# Fitting a nanobody to shikimate kinase

The surface this nanobody covers on shikimate kinase, from an Oscillospiraceae bacterium, is made of several helices and neighbouring loops, with charged side chains set among hydrophobic ones. Every structure and binding verdict here is computed, not measured.

Target sequence: MKNIILIGMPGCGKTTIGKALARRLGREFIDSDTVFEETVYPNISKYFAEKGENEFRREETAILQRLAGKSGCIIATGGGVVERCENKDILRKGGIVVFVNRSPEDIARDVDTSNRPLLAEGRERIFRLFENRIEKYNDFCNIKIENNSTLEELCEKIINEVNSFNG

Starting binder sequence: EVQLVESGGGLVQPGGSLRLSCAASEFTVGYNYMSWVRQAPGKGLEWVSYIEGGDGSTNYADSVKGRFTISRDNSKNTLYLQMNSLRAEDTASYYCARMPHDFYYFDVWGQGTLVTVSS

Predicted complex (target, then binder):
Amino acid sequence: MKNIILIGMPGCGKTTIGKALARRLGREFIDSDTVFEETVYPNISKYFAEKGENEFRREETAILQRLAGKSGCIIATGGGVVERCENKDILRKGGIVVFVNRSPEDIARDVDTSNRPLLAEGRERIFRLFENRIEKYNDFCNIKIENNSTLEELCEKIINEVNSFNG
Amino acid sequence: EVQLVESGGGLVQPGGSLRLSCAASEFTVGYNYMSWVRQAPGKGLEWVSYIEGGDGSTNYADSVKGRFTISRDNSKNTLYLQMNSLRAEDTASYYCARMPHDFYYFDVWGQGTLVTVSS
């Protein structure tokens, strides 16, 4: 039984959708960022701030390799897994890669409801990250799903697409 | 504890220059998205400039473009803002701030340094 592996921007809904899929399919849900925090360092943001991107990405790839060896899981991944090209083969060998595409406008709207200063700079970063990563998400994925509907509808769409993918 | 400490503010005449410093502790400036933000008296926060972690790509608000330069010295773990051709409207408290990886908000702020541009 192949894993279902979710990729997409930070804030695209991977964790929420992944948990719902796992419940509906009776499968184990795994969040690779949670695995990082349980096995490498308890705070990803602090690790990245102290050790840098290269060290973070190396550990992230090692986690993805371990998770790809599992069967029948729903796996949510970090937003930057597409930044290392070697992760493409790891994920595709590990399961069916589903890109959860949420518009940068919708992601920005959710950030706007937080009590954070300088939302304009955060919004610019959302759009810049989207521009830099969209081609990579498209390249990595087997299936692309638009997150523009209810959680129930999204889960049904993903399940239908995954079932159809293998024929 | 994670800290950002700004210095270099003061009183300067229009057309003058100042260099602001922001010393960081317990994290590496060169790995992180760092920003200068200012607040003029009685006004809200205004973003000034950022420098990306890693490659050091920079950007500036239109109001300061061509006059201000953000930089860093990783050996001193310090962020800088070189401010040239200062104008009265640049009068503000200047803060440095860090945006965490894959986040869209600032999680660490300095206490600020006051710049007053007055003849």
């Amino acid at each position: 039984m192949k894993n279902i592996i979710l990729i997409g921007m930070p804030g695209c809904g991977k964790t929420t959708i992944g948990k719902a899929l796992a419940r509906r399919l009776g499968r184990e849900f795994i969040d690779s960022d949670t695995v990082f925090e349980e096995t490498v360092y308890p705070n990803i943001s602090k690790y990245f701030a102290e050790k840098g991107e290269n060290e973070f990405r190396r550990e992230e790839t090692a986690i993805l390799q371990r998770l790809a060896g599992k069967s029948g899981c729903i796996i949510a991944t970090g937003g930057g897994v597409v930044e290392r090209c070697e992760n493409k083969d790891i994920l595709r060998k590990g399961g069916i890669v589903v890109f959860v595409n949420r518009s940068p406008e919708d992601i920005a709207r959710d950030v706007d409801t937080s009590n954070r200063p300088l939302l304009a700079e955060g919004r610019e970063r959302i759009f810049r990250l989207f521009e830099n990563r969209i081609e990579k998400y498209n390249d990595f994925c087997n299936i692309k799903i638009e997150n523009n509907s209810t959680l129930e509808e999204l889960c049904e769409k993903i399940i239908n697409e995954v079932n159809s993918f293998n024929g | 504890e994670v800290q950002l400490v700004e210095s270099g503010g003061g009183l300067v005449q229009p057309g003058g220059s100042l260099r602001l410093s922001c010393a960081a502790s317990e994290f590496t400036v060169g790995y992180n998205y760092m920003s200068w933000v200012r607040q003029a008296p009685g006004k809200g926060l205004e973003w000034v400039s950022y420098i990306e972690g890693g490659d050091g790509s920079t950007n500036y608000a239109d109001s300061v473009k061509g006059r201000f330069t953000i930089s860093r010295d990783n050996s001193k773990n310090t962020l800088y803002l070189q401010m040239n051709s200062l104008r009265a409207e640049d009068t503000a408290s200047y803060y440095c701030a860090r945006m965490p990886h894959d986040f869209y908000y600032f999680d660490v702020w300095g206490q600020g340094t006051l710049v007053t541009v007055s003849s």

Numbering runs sequentially along each chain, without an antibody scheme. At the start, the binder's CDR1 loop lies against target residues Ala49 to Gly52 and reaches target Glu121 and Arg125. CDR2 meets target Glu124 and Arg128, while CDR3 spreads across target Pro10, Phe48 and the helix bearing Arg125. The framework touches target Pro117, Leu118 and Glu121.

Each variant mutates the binder and is compared with the best design so far, initially the starting sequence.

## 1. p.Tyr31Gly

Problem: What happens when p.Tyr31Gly removes an aromatic side chain from CDR1?

Solution: The variant is a poorer predicted binder and is set aside. Tyr31 rests against target Glu50, Lys51 and Gly52, a surface glycine probably cannot cover. The variant has no reliably modelled position on the target, so this reason is an inference.

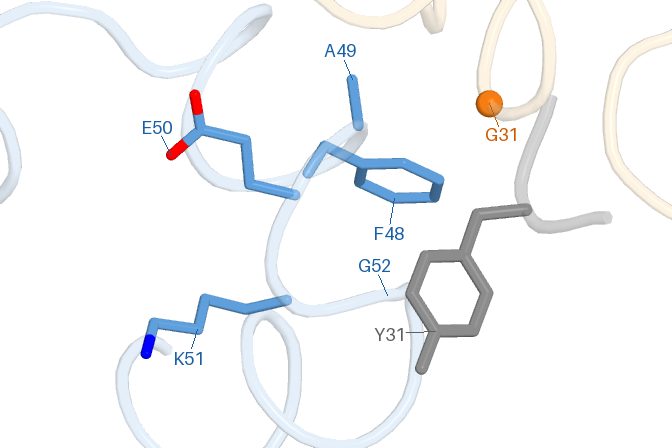
The p.Tyr31Gly site, with the old side chain in gray, the new residue in orange and target Phe48 to Gly52 in blue. Throughout, dashed lines are the polar contacts of just the one model drawn; the text counts only contacts that most of the models share.

## 2. p.Glu52Gln and p.Tyr104Met

Problem: How does the binder fare with p.Glu52Gln in CDR2 and p.Tyr104Met in CDR3?

Solution: The pair is expected to reduce affinity and is dropped. Glu52 forms a salt bridge with target Arg128. Tyr104 hydrogen-bonds to the backbone of target Pro10 and nestles among target Pro10, Val111, Gly122, Ile126 and Leu129. Glutamine lacks the charge, and methionine lacks the ring and hydroxyl. Either loss could matter, and the new contacts are uncertain.

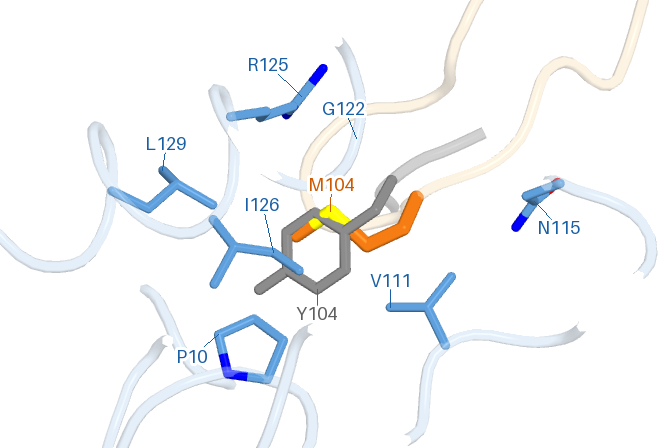
The p.Tyr104Met site, with target residues including Pro10, Val111, Ile126 and Leu129.

## 3. p.Tyr50Trp and p.Asp102Leu

Problem: What follows from combining p.Tyr50Trp in CDR2 with p.Asp102Leu in CDR3?

Solution: Together they are predicted to be harmful, and neither is kept. Tyr50 hydrogen-bonds to target Arg128, while Asp102 touches target Pro10 and pairs with target Arg133. Both replacements remove oxygen atoms suited to arginine partners. That may explain the result, but the model settles on no clear arrangement and the two effects cannot be separated.

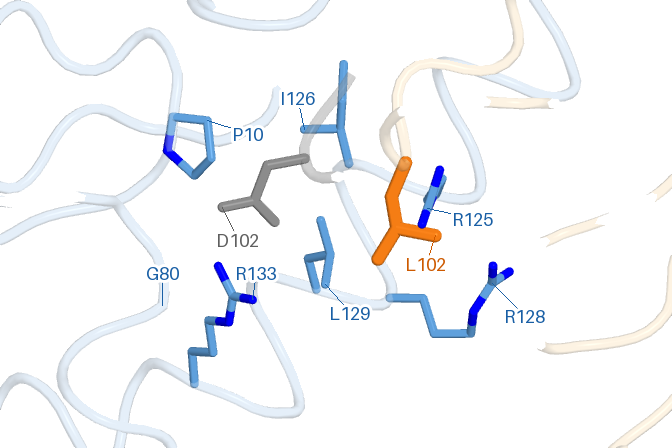
The p.Asp102Leu site, with the variant laid onto the earlier design's pose near target Pro10, Arg125 and Arg133.

## 4. p.Tyr104Asn and p.Tyr105Glu

Problem: Suppose p.Tyr104Asn and p.Tyr105Glu replace neighbouring CDR3 rings with smaller polar groups. What then?

Solution: Predicted binding is poorer, so both tyrosines stay. Asparagine is probably too short and polar to fill the largely hydrophobic site of Tyr104. Tyr105 has no consistent target contact to lose, though a negative charge there could carry its own cost. The modelled complex is too uncertain to tell.

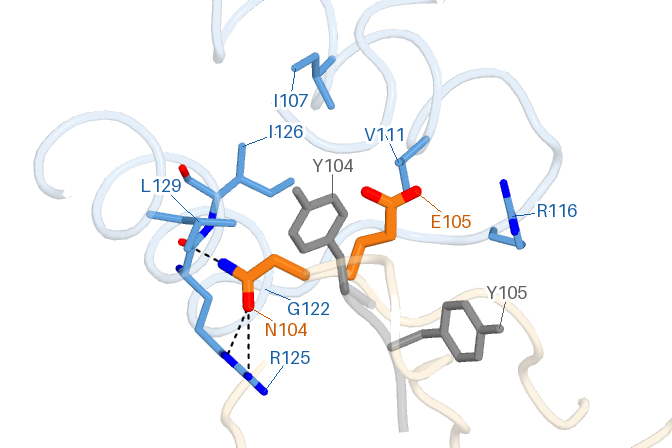
The p.Tyr104Asn and p.Tyr105Glu sites, with target residues including Val111, Arg116 and Ile126.

## 5. p.Glu52Trp

Problem: What does p.Glu52Trp do by exchanging an acid for a large ring in CDR2?

Solution: It is expected to reduce affinity and is discarded. Tryptophan can stack against arginine, but it cannot reproduce the salt bridge from Glu52 to target Arg128, and no dependable alternative fit emerges. Both variants that remove this acid fare worse, which suggests that its charge matters.

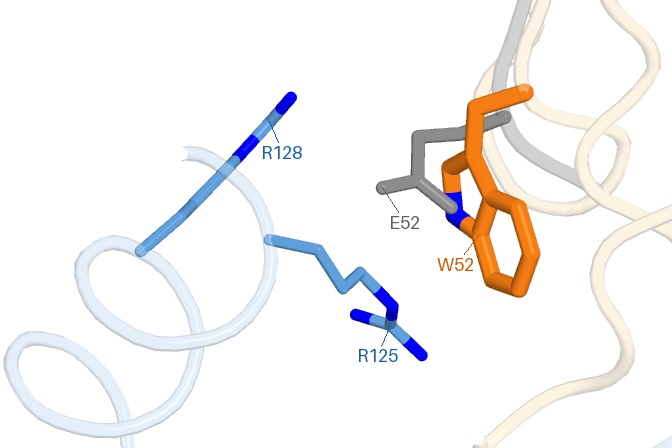
The p.Glu52Trp site beside target Arg125 and Arg128.

## 6. p.Met99Tyr

Problem: How does p.Met99Tyr, near the beginning of CDR3, affect the design?

Solution: The mutation is predicted to be harmful, and methionine remains. Met99 lies against target Arg125. A flexible chain may fit there more easily than a rigid ring, although the variant cannot be placed firmly enough to show a clash.

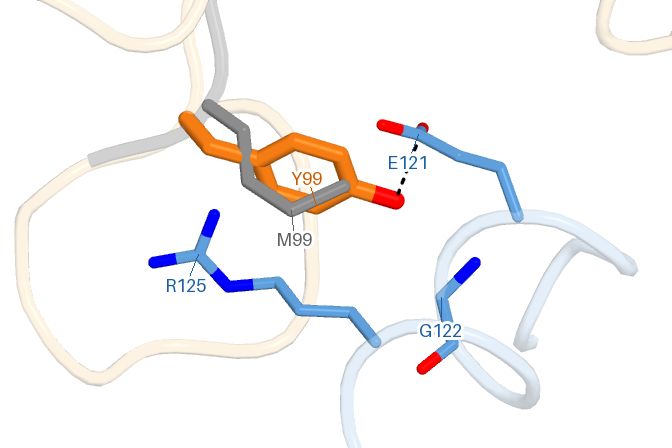
The p.Met99Tyr site with target Glu121, Gly122 and Arg125.

## 7. p.Thr28Phe

Problem: What comes of adding a ring to CDR1 through p.Thr28Phe?

Solution: It is predicted to be harmless but brings no clear gain, so it is not carried forward. Both residues make the same backbone-to-backbone hydrogen bond with target Ala49, which probably explains the tolerance. Contacts shift elsewhere: for example, binder Phe106 gains target Leu119, while binder Tyr104 loses target Val111 and Gly122.

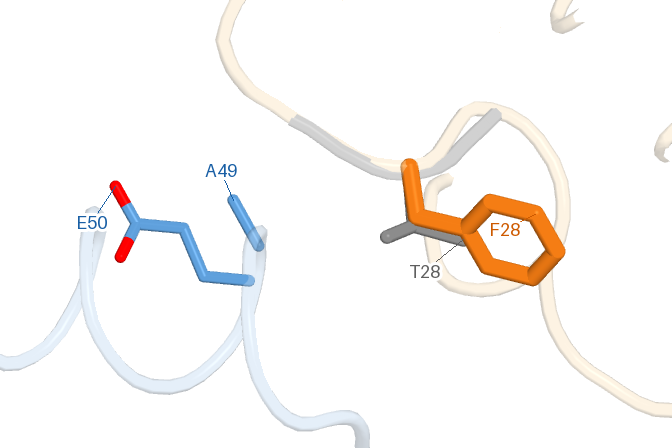
The p.Thr28Phe site beside target Ala49 and Glu50.

## 8. p.His101Leu and p.Asp102Asn

Problem: How do p.His101Leu and p.Asp102Asn, side by side in CDR3, change matters?

Solution: They give a poorer predicted binder and are dropped. His101 leans on target Phe48, and Asp102 bridges to target Arg133. Leucine gives up the flat ring, while asparagine keeps the shape of aspartate without its charge. With no trustworthy structure for the variant, either remains a possible cause.

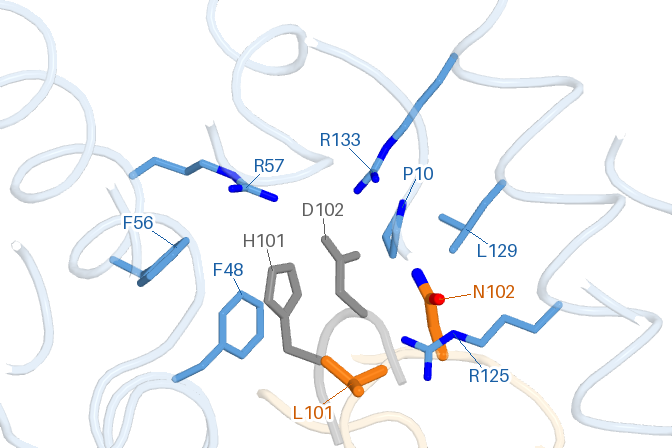
The p.His101Leu and p.Asp102Asn variant laid onto the earlier design's pose, near target Pro10, Phe48 and Arg133.

## 9. p.His101Arg and p.Tyr104Met

Problem: What if CDR3 carries both p.His101Arg and p.Tyr104Met?

Solution: Affinity is expected to fall, and the starting design stands. The variant removes one ring from target Phe48 and another from the site around target Pro10, and its own placement is unresolved. Methionine at 104 again comes with a second mutation, so its individual effect is unknown.

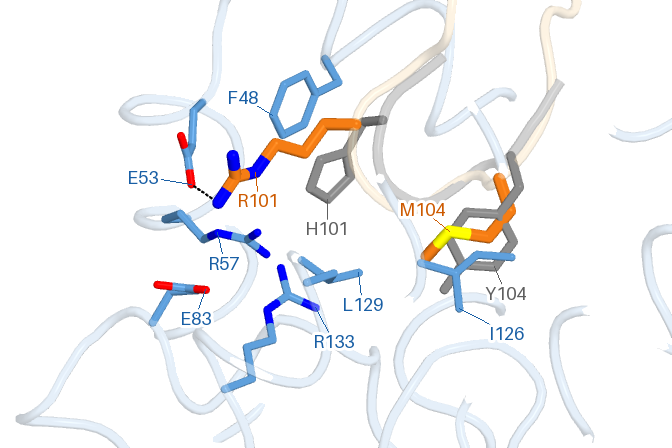
The p.His101Arg and p.Tyr104Met sites, with target residues including Phe48, Arg57, Ile126 and Arg133.

## 10. p.Tyr31Val

Problem: How does a small branched side chain, introduced by p.Tyr31Val, perform in CDR1?

Solution: This mutation is predicted to be harmful and is not kept. The model offers no firm placement, but valine, like glycine, probably falls short of the surface that tyrosine covers on target Glu50 to Gly52.

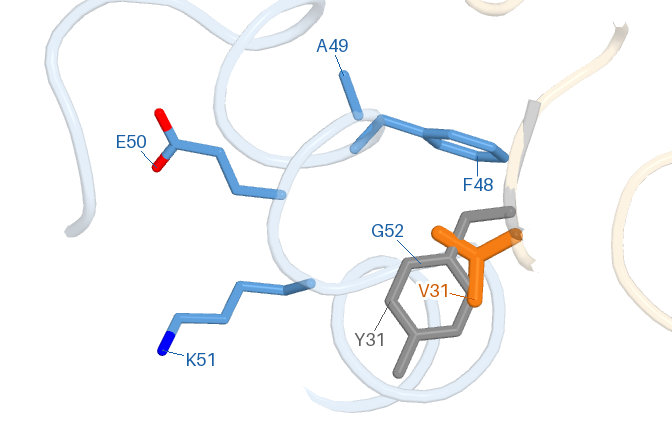
The p.Tyr31Val site with target Phe48 to Gly52.

## 11. p.Thr28Val and p.Tyr105Lys

Problem: What results from p.Thr28Val in CDR1 together with p.Tyr105Lys in CDR3?

Solution: The variant is a far better predicted binder and becomes the best design so far. Val28 keeps the backbone bond to target Ala49. Where Tyr105 has no lasting partner, Lys105 lies along target Val111 and Arg116, hydrogen-bonding to both backbones and to target Ser114. Lysine's long chain and terminal amine are well suited to reaching backbone carbonyls. These contacts are a plausible source of the gain, though neither mutation is tested alone.

Elsewhere, binder Asp102 gains a bond to the backbone of target Gly80, and some hydrophobic contact moves from target Pro117 and Leu118 to target Leu119.

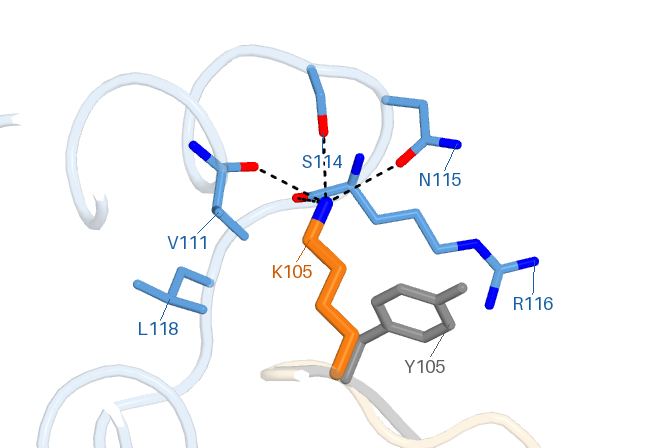
The p.Tyr105Lys site with target Val111, Ser114, Asn115, Arg116 and Leu118.

## 12. p.His101Asp

Problem: With Val28 and Lys105 in the binder, what does p.His101Asp do in CDR3?

Solution: It is expected to reduce affinity sharply and is rejected. In the best design so far, His101 contacts target Phe48 and hydrogen-bonds to target Arg57. Aspartate might seem a natural partner for arginine, yet no convincing complex is modelled. A short, charged side chain is probably a poor substitute for a ring beside phenylalanine.

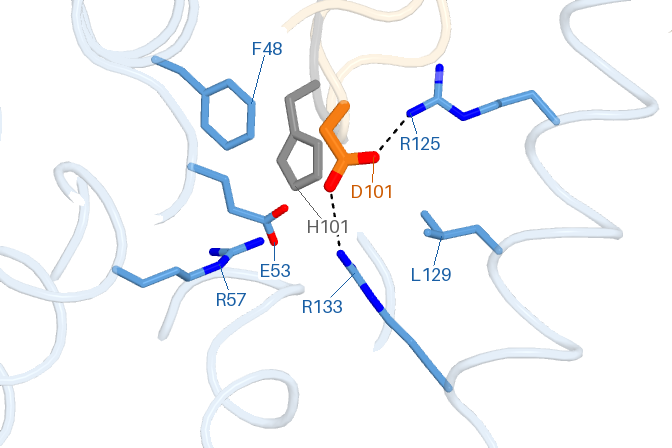
The p.His101Asp site, with target residues including Phe48, Glu53 and Arg57.

## 13. p.Tyr33Glu

Problem: What happens when p.Tyr33Glu trades a CDR1 ring for an acid?

Solution: The mutation is predicted to be helpful and is carried forward. Tyr33 hydrogen-bonds to target Glu121 and touches target Arg125, whereas Glu33 forms salt bridges with target Arg125 and Arg128. It also sits near the like charge of target Glu121, which loses its bond to binder Ser35 but gains contact with binder Tyr50. The salt bridges appear to outweigh the costs.

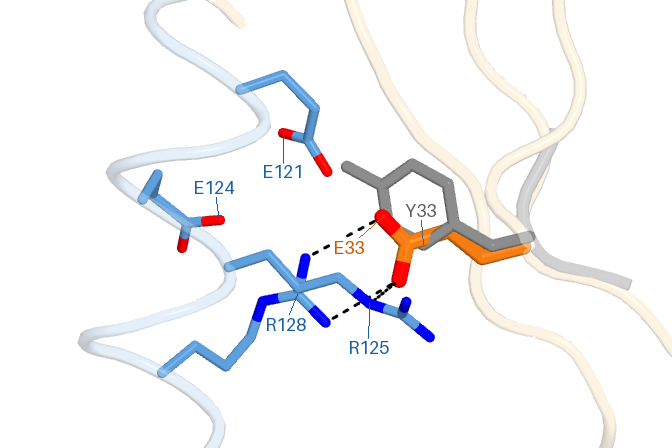
The p.Tyr33Glu site with target Glu121, Glu124, Arg125 and Arg128.

## 14. p.Phe27Val and p.Tyr31Leu

Problem: How does CDR1 respond when p.Phe27Val and p.Tyr31Leu turn two aromatic residues aliphatic?

Solution: The result is a poorer predicted binder, so both rings stay. Phe27 rests on target Ala49, which Val27 only grazes. Leu31 keeps contact with target Gly52 but loses target Glu50 and Lys51. Among other shifts, binder Glu26 comes near the like charge of target Glu50. Reduced coverage fits the other results at position 31, although either mutation may contribute here.

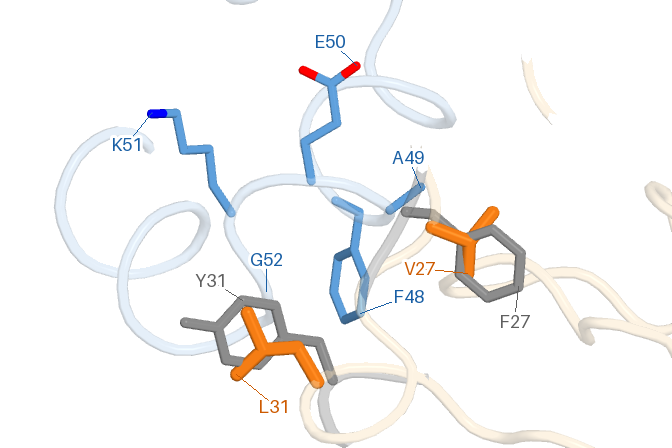
The p.Phe27Val and p.Tyr31Leu sites with target Phe48 to Gly52.

## 15. p.Phe103Gly

Problem: What is the effect of removing a CDR3 side chain with p.Phe103Gly?

Solution: It is expected to enhance affinity and joins the best design so far. Phe103 bonds to target Arg125 through its backbone, while Gly103 only brushes that residue. Binder Lys105 also loses contact with target Ser114 and Leu118 and nears the positive charge of target Arg116. These contacts do not explain the gain. Glycine may let the loop bend more comfortably, but that is conjecture.

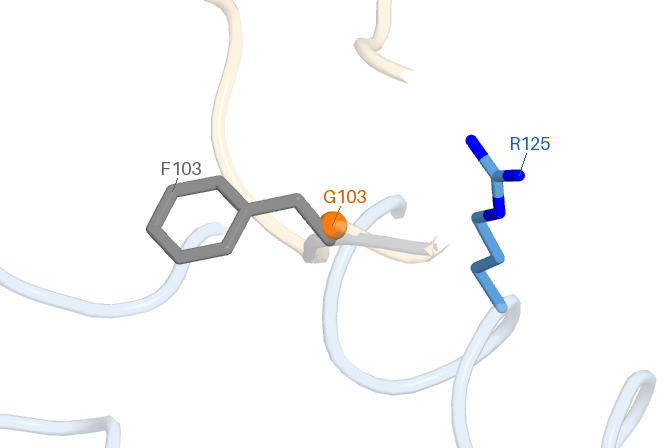
The p.Phe103Gly site beside target Arg125.

## 16. p.Asp107Glu

Problem: What difference does one extra methylene group make in CDR3, through p.Asp107Glu?

Solution: The variant is a better predicted binder, and the mutation is kept. Asp107 scarcely reaches target Ser45, whereas Glu107 hydrogen-bonds to it, probably thanks to its added length. Binder Ser35 and Trp47 also gain bonds to target Glu121, while binder Asp102 loses its bond to target Gly80 and binder Tyr104 loses touch with target Val111.

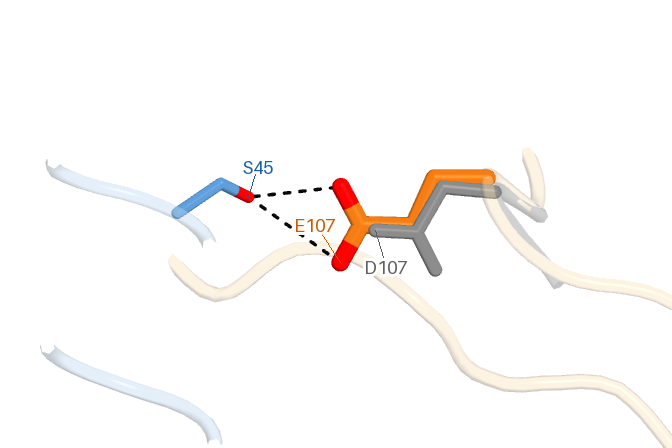
The p.Asp107Glu site beside target Ser45.

## 17. p.Tyr104Trp

Problem: How does the design fare when p.Tyr104Trp enlarges a CDR3 ring?

Solution: The change is predicted to be harmful, and tyrosine stays. Tryptophan still touches target Pro10, Arg125 and Ile126, and it exchanges target Ile107 and Gly122 for target Met9, Val111 and Leu129. However, the hydrogen bond to the backbone of target Pro10 disappears. The site seems to favor tyrosine's combination of ring and hydroxyl, in keeping with the methionine and asparagine variants.

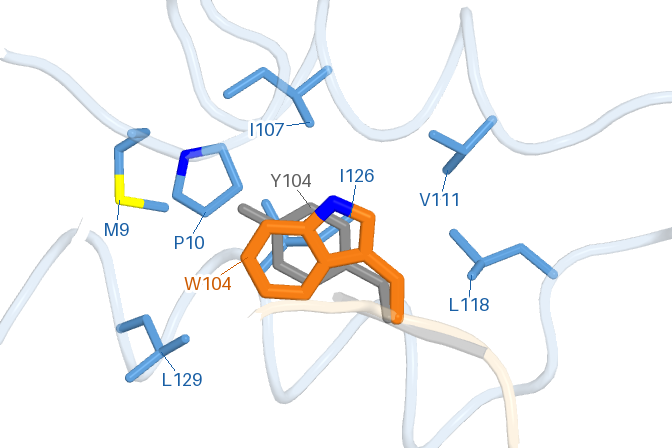
The p.Tyr104Trp site, with target residues including Met9, Pro10, Val111 and Ile126.

## What the target wants from a binder

The best design overall carries p.Thr28Val, p.Tyr33Glu, p.Phe103Gly, p.Tyr105Lys and p.Asp107Glu. It is a far better predicted binder than the start, and its interface is modelled with confidence.

Final binder sequence: EVQLVESGGGLVQPGGSLRLSCAASEFVVGYNEMSWVRQAPGKGLEWVSYIEGGDGSTNYADSVKGRFTISRDNSKNTLYLQMNSLRAEDTASYYCARMPHDGYKFEVWGQGTLVTVSS

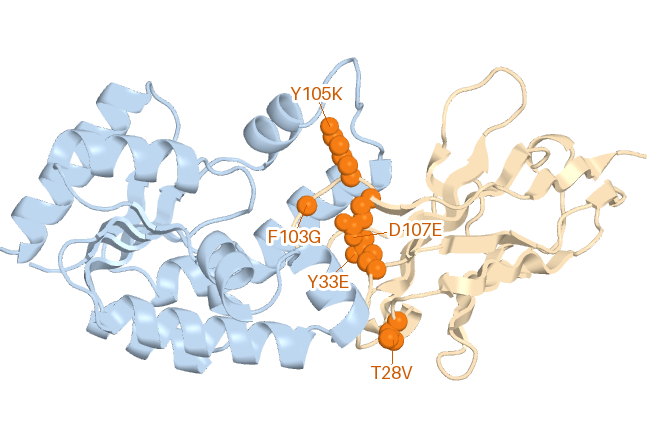
The whole final complex, with the target in pale blue, the binder in pale orange and side chains that differ from the start as orange spheres.

The predictions favor acids at binder positions 33 and 52, facing the target's Arg125 and Arg128 patch. They favor rings at three places: Tyr31 over target Glu50 to Gly52, His101 against target Phe48, and Tyr104 bonded to the backbone of target Pro10. Long polar side chains extend the interface, with Glu107 reaching target Ser45 and Lys105, introduced alongside Val28, reaching the backbone of target Val111 and Arg116.

Binder positions 28 and 103 make backbone hydrogen bonds in the final model; the first accepts varied side chains, and the second does better with glycine than phenylalanine. The case for keeping binder Tyr50 and Asp102 rests only on paired mutations, and Asp102 ends up near the like charge of target Asp33, without its original salt bridge.

The predictions argue against shrinking binder Tyr31, putting bulky rings at 52 or 99, replacing Tyr104 even with a larger ring, and above all placing aspartate at 101.